# Mutations in a minibinder against ribosome-recycling factor

The surface of ribosome-recycling factor covered by this binder is formed from short strands, their adjoining loops and nearby stretches of helix. It presents tryptophan rings among small polar and charged side chains. The protein came from Bacteria candidate phyla, and the sequence used may represent a single domain.

Target sequence: MVTQVVSAADGRMDKAIEHLKDELNSLRTGRAQTSMVENIMVEQWGQQTPLKAVATITTPDAQTITISPWDKNLVAVIEKTIREDQALGLNPASDGNAVRLNVPPMTEERRRQIVKELGNKVEQCNISLRNIRHDVLNEVKKLEKDKQATQDDMKFAEQSLNKKIDQYKQKITDIAKAKEAELMTV

Starting binder, 64 residues: SPSYTEEERAEILREMMEEALNYLKNMLKSFEEGGVDPDEAMKRLEKPIENMREIFQEFLEESQ

Predicted structure:
Amino acid sequence: MVTQVVSAADGRMDKAIEHLKDELNSLRTGRAQTSMVENIMVEQWGQQTPLKAVATITTPDAQTITISPWDKNLVAVIEKTIREDQALGLNPASDGNAVRLNVPPMTEERRRQIVKELGNKVEQCNISLRNIRHDVLNEVKKLEKDKQATQDDMKFAEQSLNKKIDQYKQKITDIAKAKEAELMTV
Amino acid sequence: SPSYTEEERAEILREMMEEALNYLKNMLKSFEEGGVDPDEAMKRLEKPIENMREIFQEFLEESQ
């Protein structure tokens, strides 16, 4: 039962890592990439739907993203959604059939800002791991209090969980280093 | 700016075709769940399908 509780933390920690990867994938790398916009949510038929599900997205050159929705009624909604996305920071233009984005060259000031955002997202992921550790240890303490685990079981669980946390912190460090290196490549 | 290579063009077109088919599949599923009869569903698909043809044509003309 204690082993099962500790083992279940893997799923929660994996989800925290995947969330970090998703957030880092949206950070600009200094050139036009479909990944910058493909997961932006727009409403279609009462449902929030990712942009890639309702449009084809191309990068005709290194500084341009073109979004062509299958339903042209979505052009205005897509343009508004992108214009209002302050984190994206792109100014869309439309011709009634497609939305075009100009991706400005990355300045040193902008690169520094993105590195700061990367650091903030990494910190939030580390906080999530600490919260998971706390919750798991509290669950193990309840089992010991209810006589379903021994104090030796609790000590083993804490050691096992700390080892897992260290492994996941290393994963976070590796992910952050890879993204930081990507941001330094123009 | 340089245009796509012939191979890049073909790959992008294939991806666009798959995306369009997925869109149509999802629309038809939504119509079935909403109780839309087949004749009404086909009427609602006419404009998206026309738009798909225009989008593909514009890509082929612009990506040379």

The binder lay against this surface with two helices and an N-terminal loop. All structures and all changes in binding described here came from computation, not from experiment. Each variant was made from the current lead, initially the starting binder, and compared with it.

## E54Q and I55K

The first variant carried two mutations in the binder's second helix. E54 only grazed target K72, while I55 packed against target S68 and W70. The pair was predicted to be strongly deleterious, and no reliable complex emerged. A charged lysine may be a poor substitute for a hydrocarbon side chain at this site, although this variant alone could not separate the two mutations.

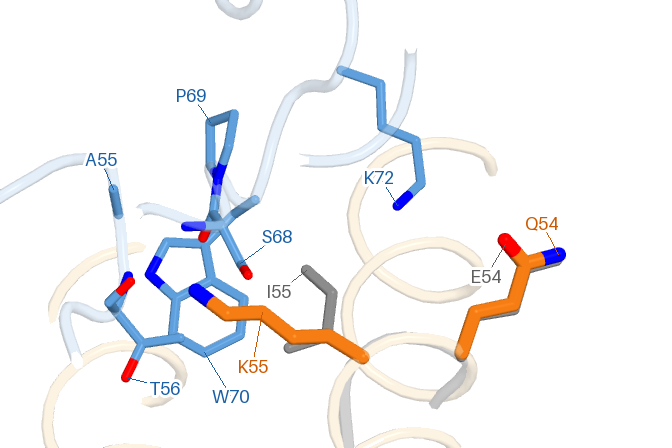
I55K and E54Q overlaid on the lead's pose near target S68, W70 and K72, with old side chains gray, new ones orange and target residues blue. Only one of the repeated predictions is pictured each time, with dashes for its possible hydrogen bonds; the description keeps to bonds found in a majority of the models.

## Y23F

In the first helix, binder Y23 hydrogen-bonded to target Q44 and packed against V54 and W70. Y23F, which removed only the hydroxyl, was predicted to be highly deleterious. The variant could not be placed on the target with confidence. Since the ring was retained, the result suggested that the hydroxyl, probably through its bond to Q44, helped to anchor the binder.

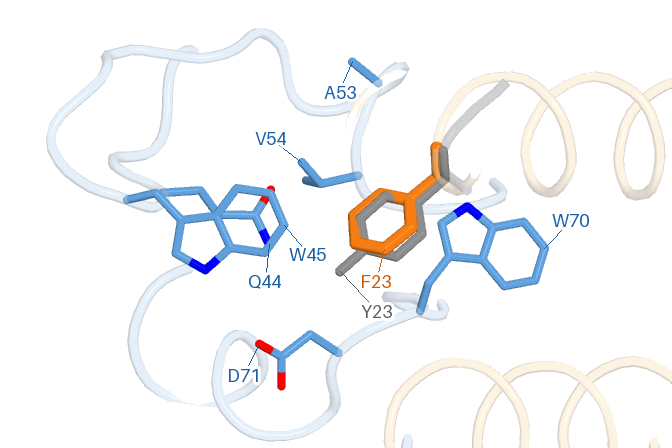
Y23F overlaid on the lead's pose among target Q44, W45, V54 and W70.

## S30H and P48V

Binder S30, in the first helix, rested against target W45, and P48, in the second, lay at the edge of W70. Mutating them together was predicted to be beneficial, and this variant became the current lead.

H30 still packed on W45 and V48 remained marginal to W70, while binder Y4 lost its packing against target T59. Histidine may offer the tryptophan a broader face than serine does, and valine restores a backbone NH that proline cannot supply to a helix. Neither mutation was tested alone, so the gain belonged to the pair.

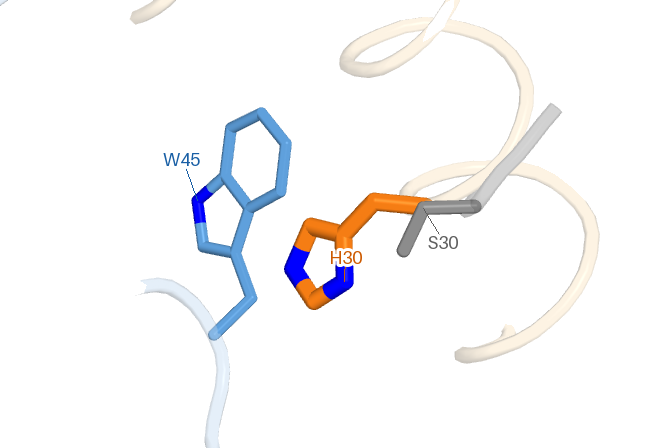
S30H beside target W45.

## Y23N

In the new lead, binder Y23 hydrogen-bonded to target Q44 and packed against Q44, W45, V54 and W70. For Y23N the prediction was severely deleterious, with no dependable binding pose. Asparagine can form hydrogen bonds, but it is probably too short to reach Q44 while covering the surface that the ring had occupied.

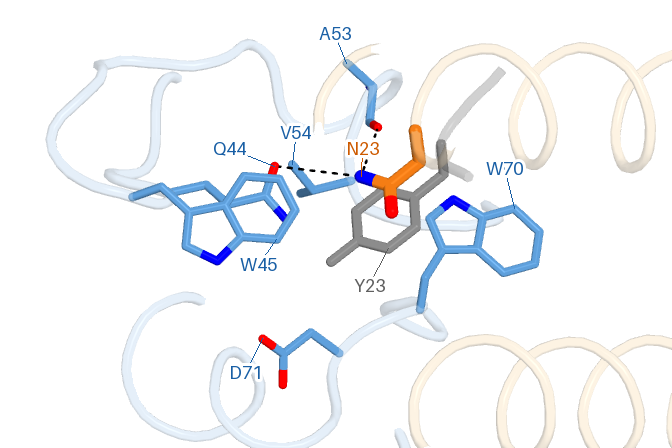
Y23N with target Q44, W45, V54 and W70.

## M52T and E58R

Both mutations fell in the second helix, where binder M52 packed on target W70 and E58 formed a salt bridge with target R100. Their combined effect was predicted to be neutral, and the lead was unchanged.

T52 kept contact with W70, whereas R58 lost the salt bridge and only brushed target S68 and N97. Elsewhere, binder E19 and V48 gained packing on W70, and N51 gained a hydrogen bond to the backbone of target P69. Either these gains offset the loss or the salt bridge contributed little.

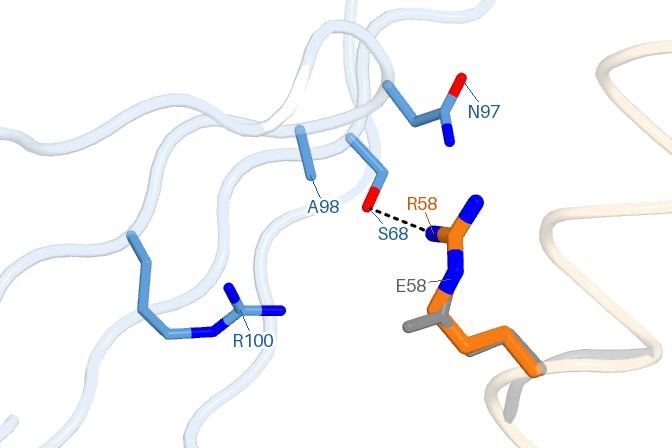
E58R near target S68, N97 and R100.

## E19A and I55E

Binder E19, in the first helix, hydrogen-bonded to target T56, and I55 lay against target S68 and W70. Substituting alanine and glutamate, respectively, was predicted to be strongly deleterious and left no credible pose. The lost hydrogen bond may have contributed. However, both positive and negative charges at position 55 had now accompanied large losses, consistent with a preference for a nonpolar side chain there.

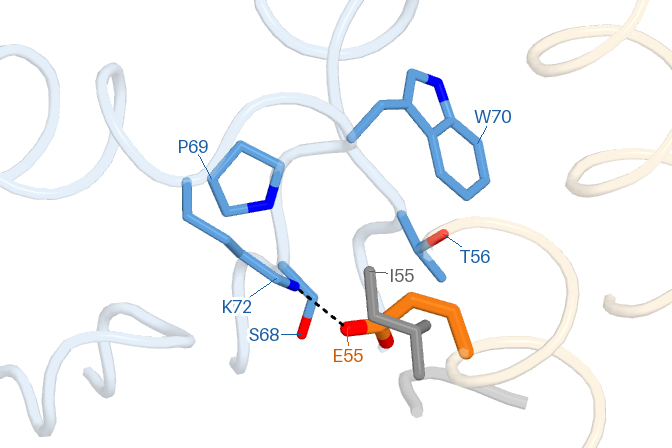
I55E near target S68, P69 and W70.

## K47P

K47, in the binder's second helix, had no persistent contact with the target. K47P was predicted to be beneficial and was carried forward with S30H and P48V as the current lead.

P47 made no steady contact either, but binder V48 now packed on target W70, and N51 hydrogen-bonded to the backbone of P69. Proline restricts the backbone and may have settled this part of the helix against the target. The same contacts had appeared in the neutral M52T and E58R variant, however, so they were not a complete explanation.

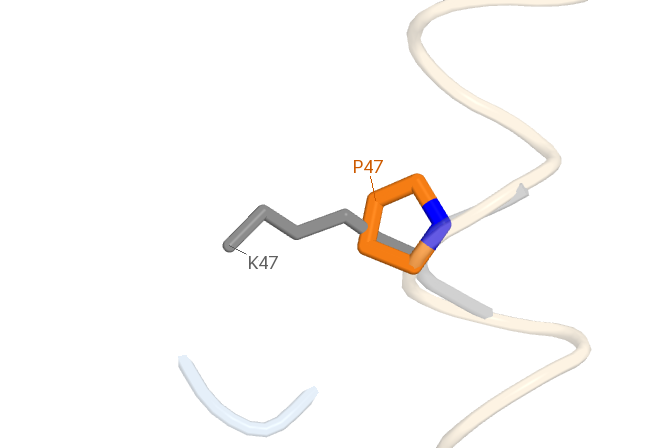
K47P, with no target residue near enough to be drawn.

## Y4M and Y23E

Y4, in the binder's N-terminal loop, hydrogen-bonded to the backbone of target T59, while Y23 bonded to Q44 and packed among Q44, W45, V54 and W70. Replacing both tyrosines was predicted to be highly deleterious, and the complex could not be modelled with confidence. Given the earlier results at position 23, exchanging that ring for a carboxylate could have been sufficient. The separate effect of Y4M remained unknown.

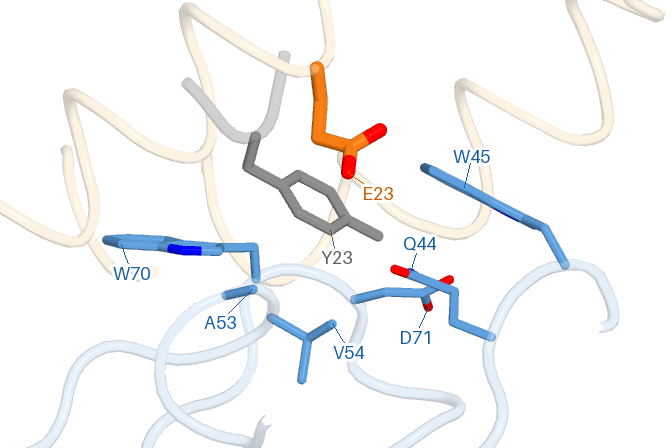
Y23E overlaid on the lead's pose among target Q44, W45, V54 and W70.

## S3F

Binder S3, in the same loop, made no lasting contact with the target. S3F was predicted to be neutral and was not retained, even though the new ring packed against target P60, D61 and A62. A contact made from a presumably flexible terminus may gain little more than it costs to hold the chain in place.

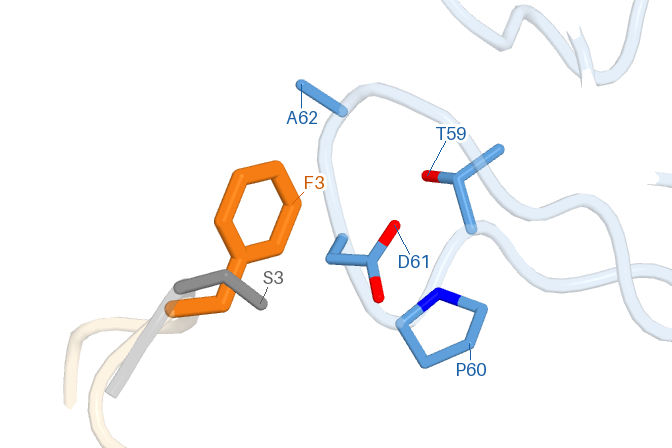
S3F beside target P60, D61 and A62.

## E19R and M52V

Binder E19 hydrogen-bonded to target T56, and binder M52 packed on target W70. The prediction for this double mutation was neutral, leaving the lead as it stood.

R19 packed against target K52 and hydrogen-bonded to its backbone, at the price of bringing like charges together. V52 still met W70, binder Y23 gained packing on target D71, and V48 lost its packing on W70. These changes may have balanced. The bond to T56 appeared replaceable, and binder position 52 had now accommodated both threonine and valine in double mutants.

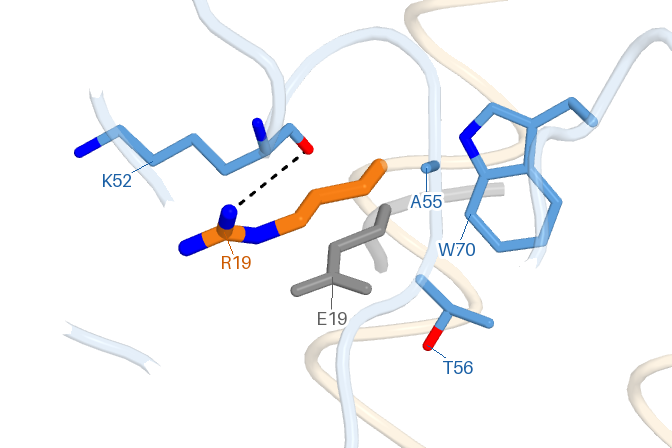
E19R near target K52, T56 and W70.

## K43R

K43, in the binder's second helix, had no stable partner on the target. K43R was predicted to be neutral and was set aside. Arginine found no partner either, and keeping the positive charge presumably left the helix much as before.

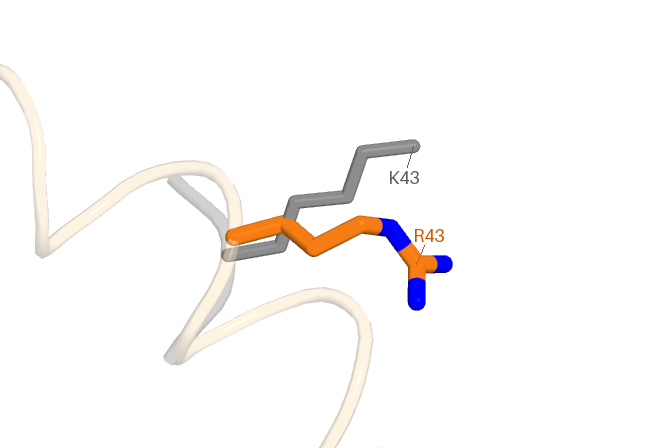
K43R, with no target residue within drawing range.

## R9A

R9, in the binder's first helix, did not steadily engage the target. Shortening it to alanine had a neutral predicted effect, and the lead stayed the same. A9 was likewise out of contact, suggesting that binding did not depend on the length or charge of this side chain.

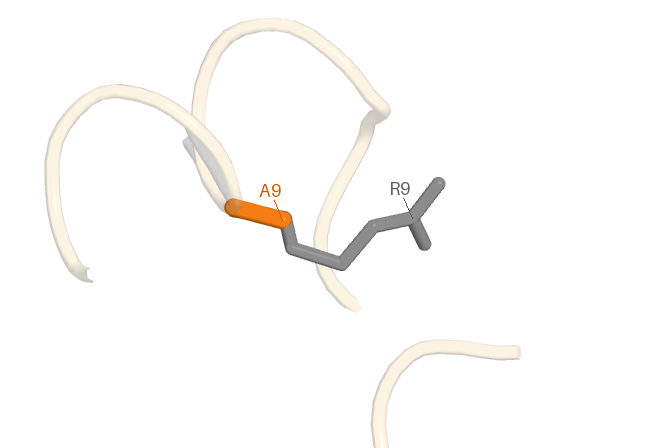
R9A, with no target residue close enough to show.

## R9L and G34S

Binder R9 and G34, toward opposite ends of the first helix, both lacked consistent target contacts. Together, R9L and G34S were predicted to be neutral, and neither was kept. The new side chains also stayed off the interface, which probably explained the tolerance.

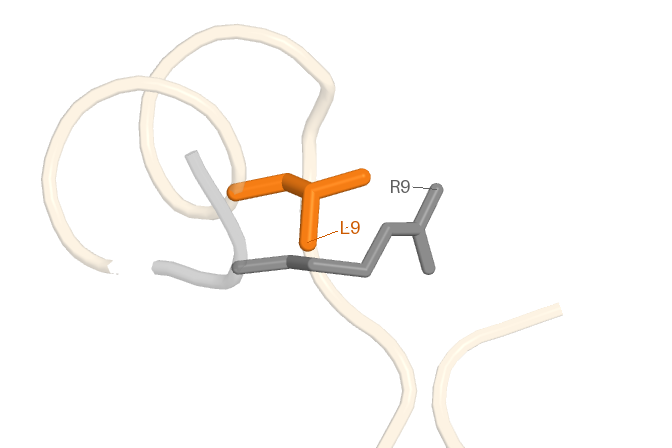
R9L, with no target residue near enough to appear.

## M16I and H30V

In the first helix, binder M16 packed on target T56 and H30 on target W45. This pair of mutations was predicted to be deleterious and was not adopted.

I16 only skimmed T56 and W70, and V30 scarcely reached W45. Both replacements branch at the β-carbon, which is less favorable in a helix and may have made packing harder. Size alone would not explain the weaker contact at position 30, since serine had packed there. The loss could not be assigned to either mutation individually.

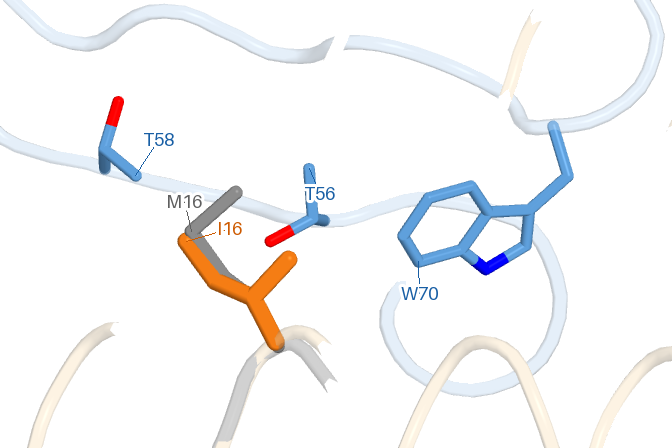
M16I near target T56, T58 and W70.

## E54Q

In the current lead, binder E54 formed a salt bridge with target K72. On its own, E54Q was predicted to be neutral and did not displace the lead. Q54 retained only a glancing contact with K72, so the salt bridge seemed dispensable, perhaps because water competes for such charges. Although the background differed, this pointed to I55K as the main cause of the loss in the first variant.

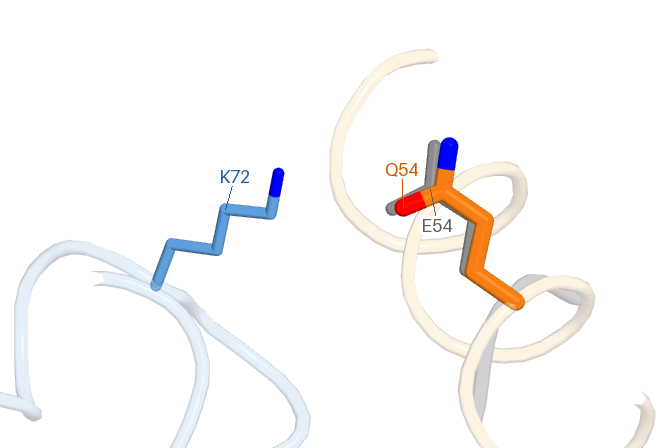
E54Q beside target K72.

## The resulting design

The best design combined S30H, K47P and P48V. It had a confidently modelled interface and was predicted to bind far better than the starting binder.

Final sequence: SPSYTEEERAEILREMMEEALNYLKNMLKHFEEGGVDPDEAMKRLEPVIENMREIFQEFLEESQ

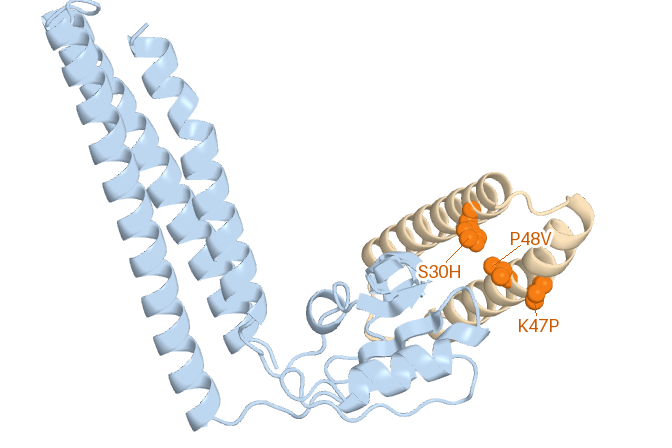
The whole final complex, with the target pale blue, the binder pale orange and the side chains that differ from the start as orange spheres.

## What the target asks of a binder

The predictions favored a binder that covers the target's two tryptophans. W70 was enclosed by binder A20, Y23, V48, M52, I55 and F56, and W45 by Y23, M27 and H30. The clearest requirement was tyrosine at position 23, supplying both a ring for packing and a hydroxyl for target Q44. Position 55 appeared to need a nonpolar side chain such as isoleucine, whereas position 52 tolerated smaller residues.

The predictions also favored proline at 47, histidine at 30 together with valine at 48, and keeping M16 against target T56. Binder N51 and Y4 hydrogen-bonded to the target backbone, although their individual worth was not established. The salt bridges from E54 and E58 seemed less important, and mutations at 3, 9, 34 and 43 brought no predicted advantage. The changes to avoid, on this computed evidence, were replacing Y23, placing a charge at 55, and combining β-branched residues at 16 and 30.